Editing a minibinder against ClpB

The binder covered a mostly helical surface of ClpB, a chaperone from Gammaproteobacteria, where exposed leucine and alanine side chains lay among arginines, a lysine and several amides. All structures and binding effects described here were computed, and none was measured.

Target sequence: MKWLYSILWVRNILLRLRRSSLQRLYKRLEERGYEIHISDDALKLLSENGYDPVYGARPLKRAIQQQIENPLAQQILSGELIPGKAIRLEANEDRIVAVQ

Starting binder, the first working design: SKMEAMKRIFELINQLFEAMNLLFPKGPDDPDYDEAFDFLTEVQFELVLEGDIERVREMAREFLRKVEEFYPDQKEILERIRRAVEEIDGVKE

Predicted complex (target, then binder):
Amino acid sequence: MKWLYSILWVRNILLRLRRSSLQRLYKRLEERGYEIHISDDALKLLSENGYDPVYGARPLKRAIQQQIENPLAQQILSGELIPGKAIRLEANEDRIVAVQ
Amino acid sequence: SKMEAMKRIFELINQLFEAMNLLFPKGPDDPDYDEAFDFLTEVQFELVLEGDIERVREMAREFLRKVEEFYPDQKEILERIRRAVEEIDGVKE
């Protein structure tokens, strides 16, 4: 019984932390002319990678950096993404990819 | 070229993230993790969004200074950070 309540409570915390971290990313990119949207499938993949049944939501910030922020920064650096055009984060197998 | 310099510096910033992860093995449970993580994230996006290489060098040096001040006994990790920061300083446009 306690284990089940802990899992549900941890999932609630994970969702809250994910929203806060994503809002920070969105604001940073919006200031530079990028509009970003995350698909439901990418959000599910991020939640799965950012949740650990032992450590809870602790991996989420690291997962956001590794699966979203770093690849997105790489795509911007390479010129693959055009400012002023909406970016969609999509799930592709085990990765999150940015497409326009 | 500037683009080649920015690509090399991006790789070196990733090395700073690796060193930070070694410095804070418990991640968010370490008291300075969030601040260090947020700082390196700003360095990364200052590079790719602003292209201001000199500002990135300044920020990387500040990261090293803070780790030296608050974690002086982490000699091996400090050496990794110092080396990466010195390389960032030396990248030519």

The first variant put glutamine in place of the binder's Glu42, which had formed a salt bridge with the target's Arg28. The edit left predicted binding about as it was, and the working design stood. Gln42 had no steady partner, which suggested that this charge pair contributed little, as is common for salt bridges exposed to water.

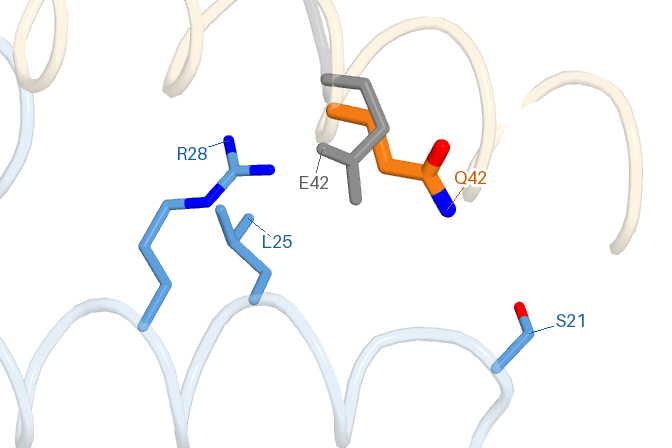
Glutamine in place of Glu42 near the target's Ser21, Leu25 and Arg28, with the old side chain gray, the new one orange and target residues blue. In every panel, a dashed line is a polar contact in that particular model; the description keeps to bonds found in a majority of the models.

Next came isoleucine in place of Leu23, a binder loop residue with no steady target contact. Predicted binding rose sharply, and this became the working design. Ile23 made no steady contact either, and the binder's Asp29 and Asp34 lost their salt bridges to the target's Arg58 and Lys61. The contacts did not explain the gain, though isoleucine, which branches close to the backbone, may have favored a different loop shape.

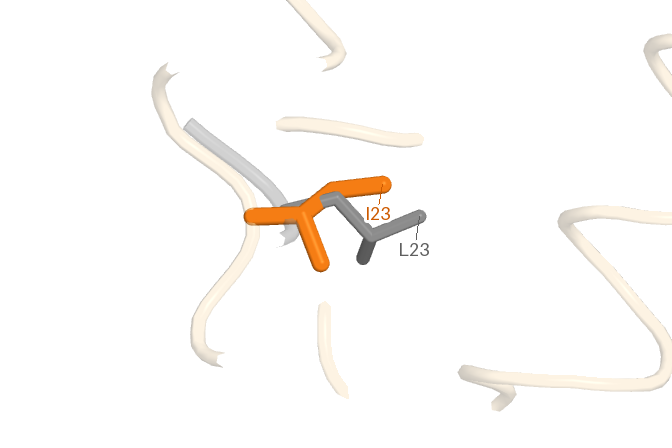
Isoleucine in place of Leu23, with the old binder laid onto the new pose and no target residue close enough to draw.

The third variant combined glutamine in place of Glu42, by then paired with the target's Arg24, and histidine in place of Phe45, which had packed against the target's Leu25, Glu69 and Ala73. The result was a large loss of predicted affinity, and the variant was dropped. Gln42 only grazed the target, and His45 kept just Leu25. Since Gln42 alone had been harmless earlier, the likelier cause was the smaller, more polar ring on a largely hydrophobic patch.

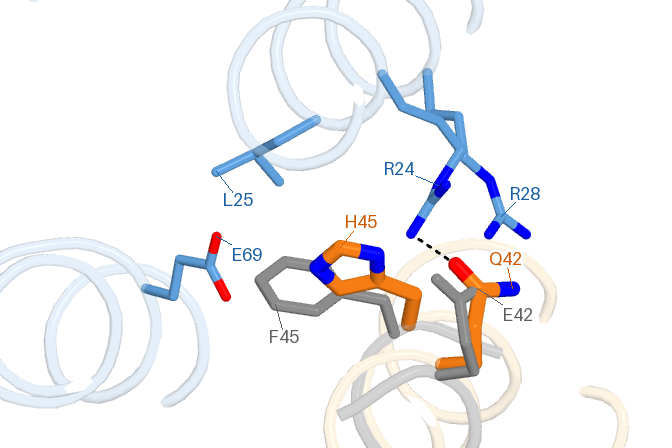
Histidine in place of Phe45 and glutamine in place of Glu42 by the target's Arg24, Leu25, Arg28 and Glu69, with the old binder laid onto the new pose.

Glutamine was then tried in place of the binder's Asp34, which had rested against the target's Lys61. The computed verdict was a severe impairment, so Asp34 stayed. Gln34 hardly reached the lysine. A negative charge may have suited this basic region even without a steady salt bridge, or the short aspartate may have stabilized the start of the binder's second helix.

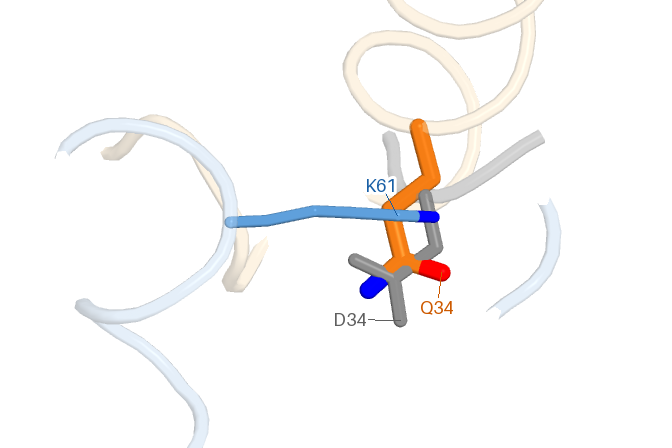
Glutamine in place of Asp34, beside the target's Lys61.

Another variant put glutamate in place of Asp89, in the binder's fourth helix and out of contact with the target. This did little to predicted binding and was not kept. Glu89 also touched nothing on the target, and it preserved the charge.

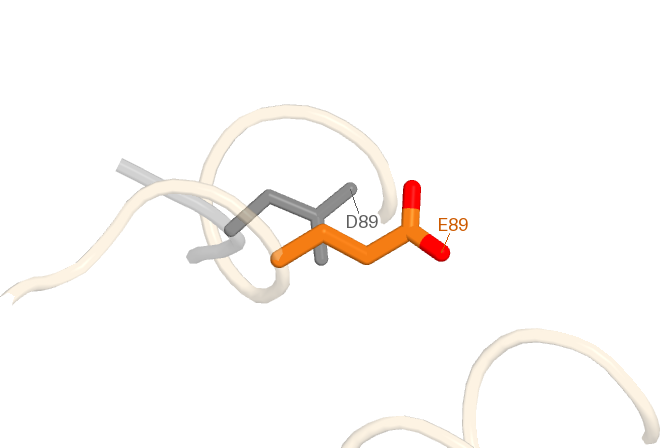
Glutamate in place of Asp89, with no target residue close enough to draw.

The sixth variant introduced isoleucine in place of Phe17, glutamine in place of Phe45 and isoleucine in place of Leu49. On the target, Phe17 had touched Gln65, Phe45 had covered Leu25, Glu69 and Ala73, and Leu49 had packed against Arg28, Leu29 and Ile76, with a backbone hydrogen bond to Arg32. Modelled binding dropped steeply, and the edits were discarded. Ile17 kept its partner and Ile49 traded Ile76 for other neighbors, while Gln45 reached only Leu25 and Arg28. Losing the ring at position 45 was again a plausible cause, though not an isolated one.

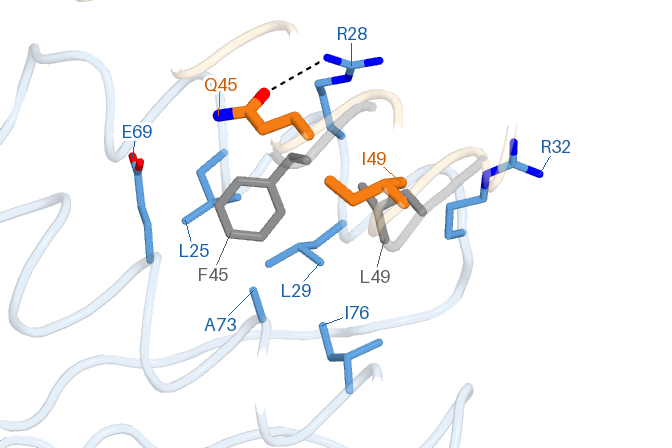
Glutamine in place of Phe45 and isoleucine in place of Leu49, among the target's Leu25, Arg28, Leu29, Arg32, Ala73 and Ile76.

The next edits were alanine in place of Met6, tyrosine in place of Phe10 and arginine in place of Glu46. Met6 had touched the target's Leu77, Phe10 its Ala73, Gln74 and Leu77, and Glu46 had paired with its Arg28. Predicted affinity showed a clear loss, leaving the working design unchanged. Ala6 scarcely reached Leu77, Tyr10 gave up that leucine and hydrogen-bonded to the target's Asn70, and Arg46 found no partner. Uncovering the leucine could have hurt, as could bringing a positive charge near an arginine.

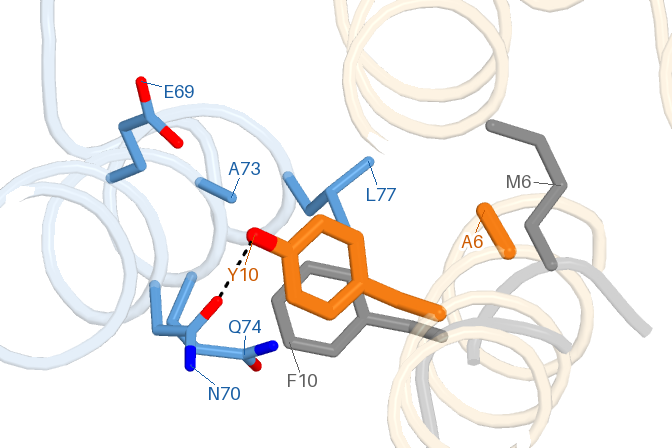
Tyrosine in place of Phe10 and alanine in place of Met6, near the target's Asn70, Ala73, Gln74 and Leu77.

The eighth variant put tyrosine in place of Asn21, which had lain against the target's Arg62, along with glutamate in place of the noncontacting Asp89. The computed verdict was an improvement, and both edits entered the working design. Tyr21 packed against the target's Arg62 and Gln66 and hydrogen-bonded to its Gln65, while the binder's Pro25 settled on the target's Val54 and Tyr55. Because Glu89 alone had changed little, the tyrosine probably deserved the credit. Its ring can lie along long polar side chains while its hydroxyl bonds to their tips.

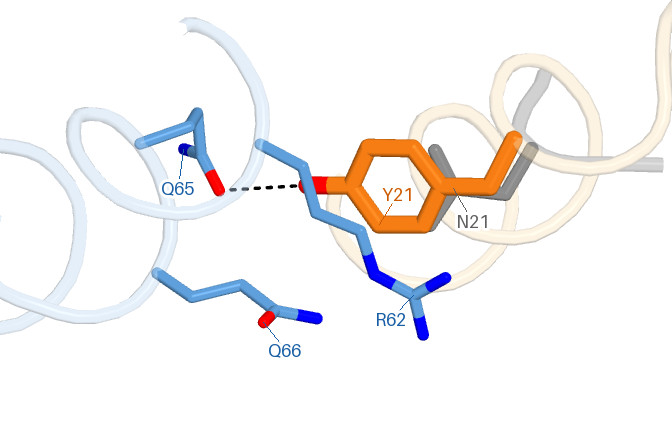
Tyrosine in place of Asn21, with the target's Arg62, Gln65 and Gln66.

Next were tyrosine in place of Gln44, aspartate in place of Glu46 and methionine in place of Leu49. On the target, Gln44 had engaged Gln65 and Ala73, Glu46 had paired with Arg28, and Leu49 had touched Arg28, Leu29, Arg32 and Ile76. Together the edits greatly weakened predicted binding and were set aside. Tyr44 hydrogen-bonded to Gln65 and Asn70, Asp46 paired with Arg32, and Met49 reached the target's Tyr34. However, the pose shifted, and the binder's Phe10 left the target's Leu77. The bulky tyrosine may have displaced the binder, so that new local contacts came at the expense of the overall fit.

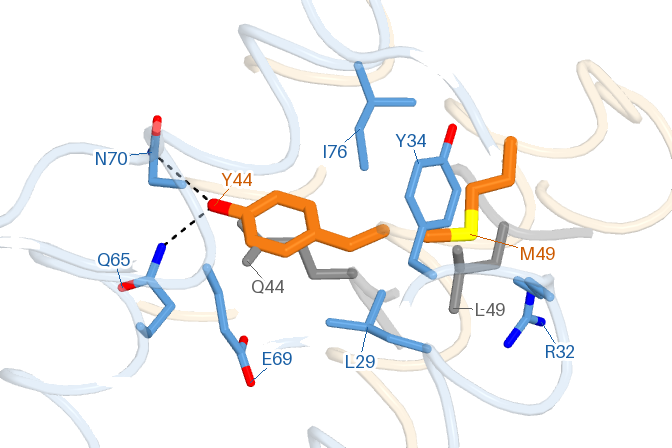
Methionine in place of Leu49 and tyrosine in place of Gln44, with the target's Leu29, Arg32, Tyr34, Gln65, Asn70 and Ile76.

The tenth variant carried phenylalanine in place of Tyr33, tyrosine in place of Asp38 and asparagine in place of Thr41. Tyr33 had leaned on the target's Arg58, Asp38 had bonded to its Ser21 and Lys61, and Thr41 had brushed its Glu69. Predicted binding stayed roughly level, and the working design was retained. Phe33 kept Arg58, Tyr38 packed against the target's Leu17, Ser20 and Leu22, and Asn41 also met Leu22. The new packing may have offset the lost polar bonds.

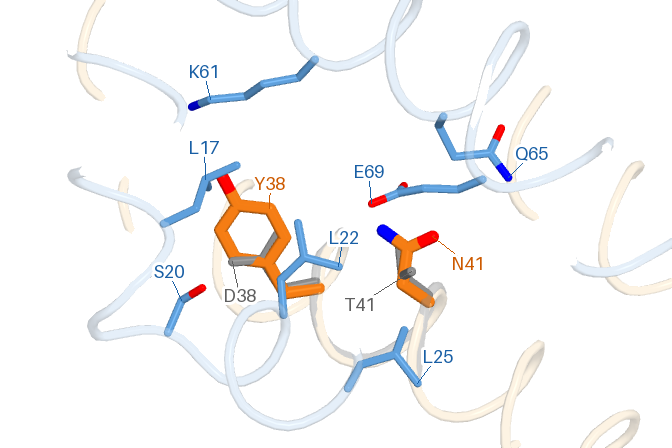
Tyrosine in place of Asp38 and asparagine in place of Thr41, near the target's Leu17, Ser20, Leu22, Lys61 and Glu69.

Then came methionine in place of Phe24, glutamine in place of Asp38 and asparagine in place of Leu49. Phe24 had only skimmed the target's Tyr55 and Arg58, Asp38 had bonded to its Ser21 and Lys61, and Leu49 had touched its Arg28, Leu29, Arg32 and Ile76. This brought a gain in predicted affinity, and all three edits were carried forward. Met24 remained marginal, Gln38 packed against the target's Arg24, and Asn49 kept only Arg32, including the backbone hydrogen bond. The binder's Tyr21 gained a backbone hydrogen bond with the target's Arg58. No edit could be credited separately, but leucine's hydrophobic packing at position 49 appeared dispensable.

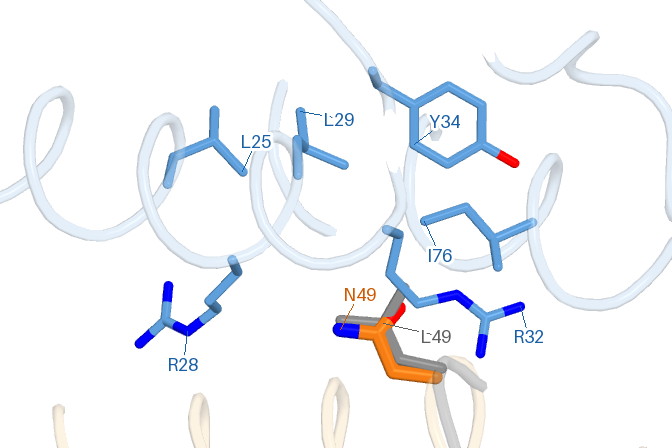
Asparagine in place of Leu49, near the target's Arg28, Leu29, Arg32 and Ile76.

The twelfth variant put threonine in place of Phe10, which had spanned the target's Asn70, Ala73, Gln74 and Leu77, and aspartate in place of Asn49, which had held its Arg32. Binding was predicted to suffer badly, and neither edit was kept. Asp49 retained its contacts and added a salt bridge to Arg32, but Thr10 made only glancing contact, and the binder's Asn14 lost its hydrogen bond to Asn70. Threonine was probably too small to cover the patch, although the aspartate was not tested alone.

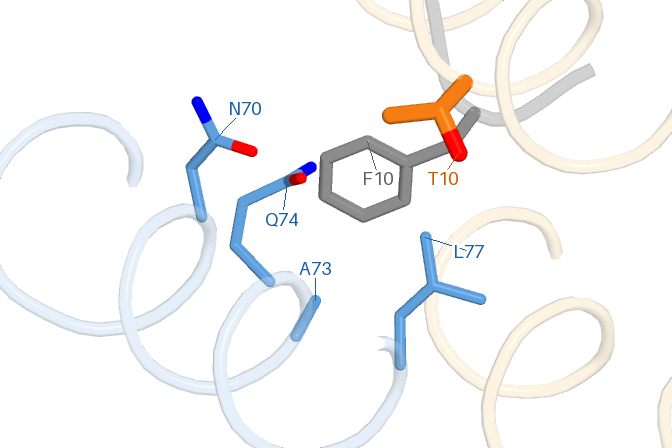
Threonine in place of Phe10, facing the target's Asn70, Ala73, Gln74 and Leu77.

Asparagine was next tried in place of Gly27, a binder loop residue that had just brushed the target's Val54. This weakened predicted binding greatly, so the glycine stayed. Asn27 made no steady contact, the binder's Pro25 left the target's Val54 and Tyr55, and its Pro28 left the target's Tyr51. Glycine permits tight turns and close approach, and it probably let the prolines sit against the target's loop.

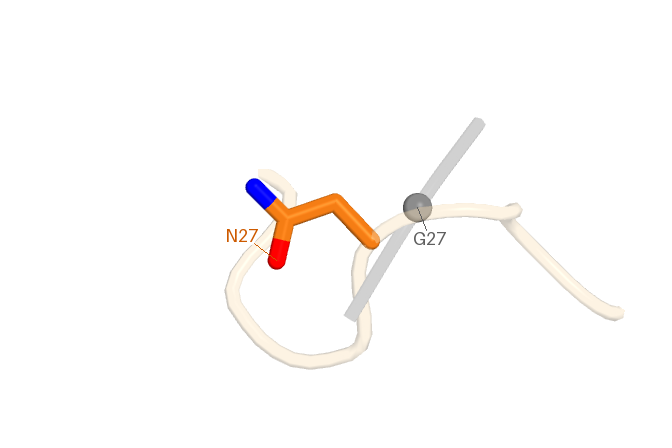
Asparagine in place of Gly27, with the old binder laid onto the new pose and no target residue close enough to draw.

The fourteenth variant had threonine in place of Tyr21, which had engaged the target's Arg58 and Arg62, and leucine in place of Phe45, which had covered its Leu25, Arg28, Glu69 and Ala73. Modelled binding fell a long way, and the working design stood. Thr21 kept only Arg62, while Leu45 touched Arg28 and Leu29. Either edit could have been responsible, but leucine, like histidine and glutamine before it, failed to reach Glu69 and Ala73, suggesting that shape mattered as well as hydrophobicity.

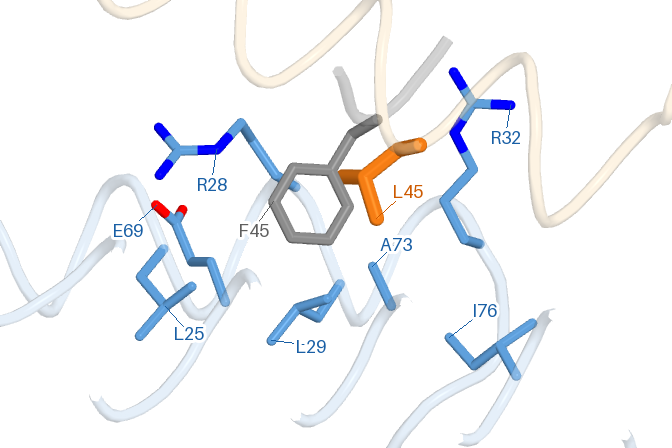
Leucine in place of Phe45, among the target's Leu25, Arg28, Leu29, Glu69 and Ala73.

Another variant placed glutamine in place of Met3, which had lightly touched the target's Leu77, and tyrosine in place of Glu42, again paired with its Arg28. Predicted affinity suffered a large loss, and both edits were dropped. Gln3 had no steady contact, Tyr42 lay against Arg28, and the binder's Pro25 and Pro28 lost their partners in the target's loop. The local contacts did not explain this distant change, and the earlier tolerance of Gln42 argued against blaming the lost charge alone.

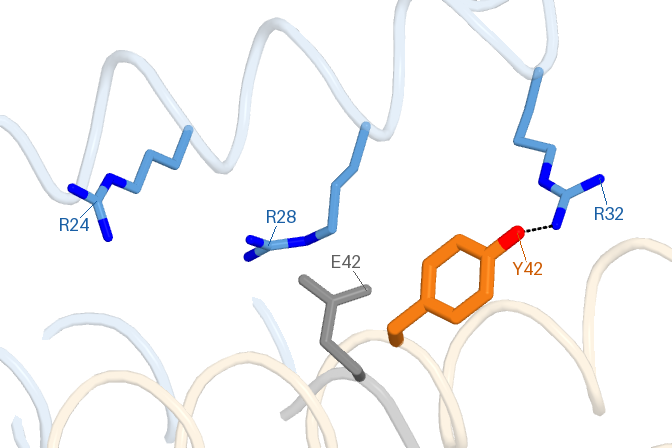
Tyrosine in place of Glu42, with the target's Arg24, Arg28 and Arg32.

The sixteenth variant combined phenylalanine in place of Met24, serine in place of Pro28 and serine in place of Phe37. On the target, Met24 had skimmed Tyr55 and Arg58, Pro28 had packed against Tyr51, and Phe37 against Lys61 and Gln65. The computed verdict was a major impairment, and the variant was discarded. Phe24 made a backbone hydrogen bond with the target's Arg62, but Ser28 only grazed Arg58 and Ser37 lost contact. Earlier working designs had contained Phe24, so the serines, which removed a rigid loop residue and a broad ring, were the likelier causes.

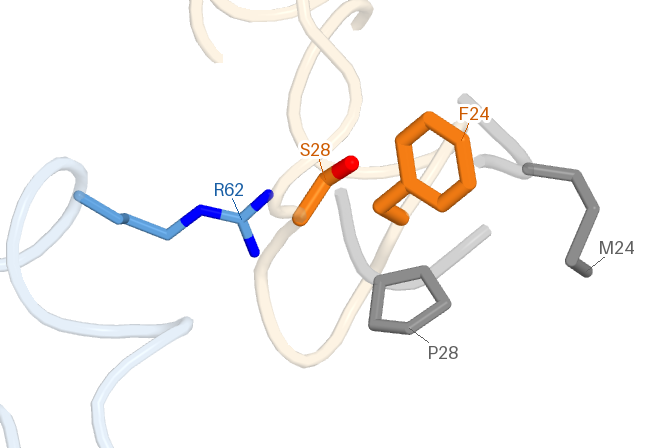
Serine in place of Pro28 and phenylalanine in place of Met24 near the target's Arg62, with the old binder laid onto the new pose.

The best design overall was the eleventh variant, carrying Tyr21, Ile23, Met24, Gln38, Asn49 and Glu89. Its predicted binding was far better than that of the starting binder, and its interface was modelled with confidence.

Final binder: SKMEAMKRIFELINQLFEAMYLIMPKGPDDPDYDEAFQFLTEVQFELVNEGDIERVREMAREFLRKVEEFYPDQKEILERIRRAVEEIEGVKE

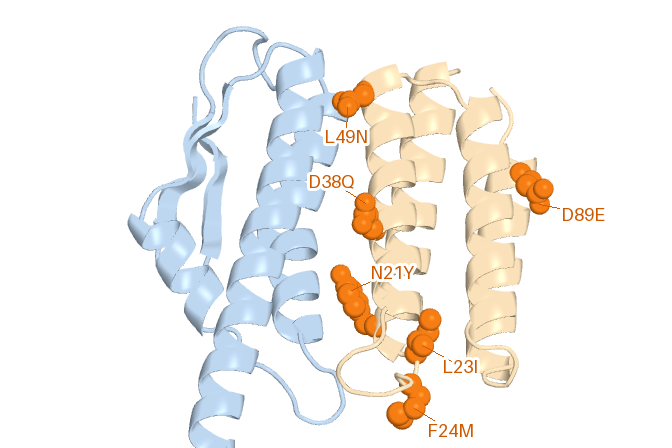
The final complex, with the target pale blue, the binder pale orange and side chains that differ from the start as orange spheres.

The predictions favored a binder that covered the target's hydrophobic patches with large rings: Phe10 over Ala73 and Leu77, flanked by Met6 and Val48, and Phe45 reaching from Leu25 to Ala73. Along the target's Arg58, Lys61, Arg62 and Gln65, they favored the binder's aromatic Tyr21 and Phe37 and its short, acidic Asp34. In the binder's loop they favored Ile23, and a Gly27 that let Pro25 and Pro28 meet the target's Tyr51, Val54 and Tyr55. Neutral amides were acceptable at binder positions 38, 42 and 49. The changes to avoid, several of them seen only in combination, were smaller or more polar side chains at binder positions 10, 37 and 45, added bulk at 44, and edits that pulled the loop off the target. An extra salt bridge or hydrogen bond did not appear to make up for lost packing at those sites.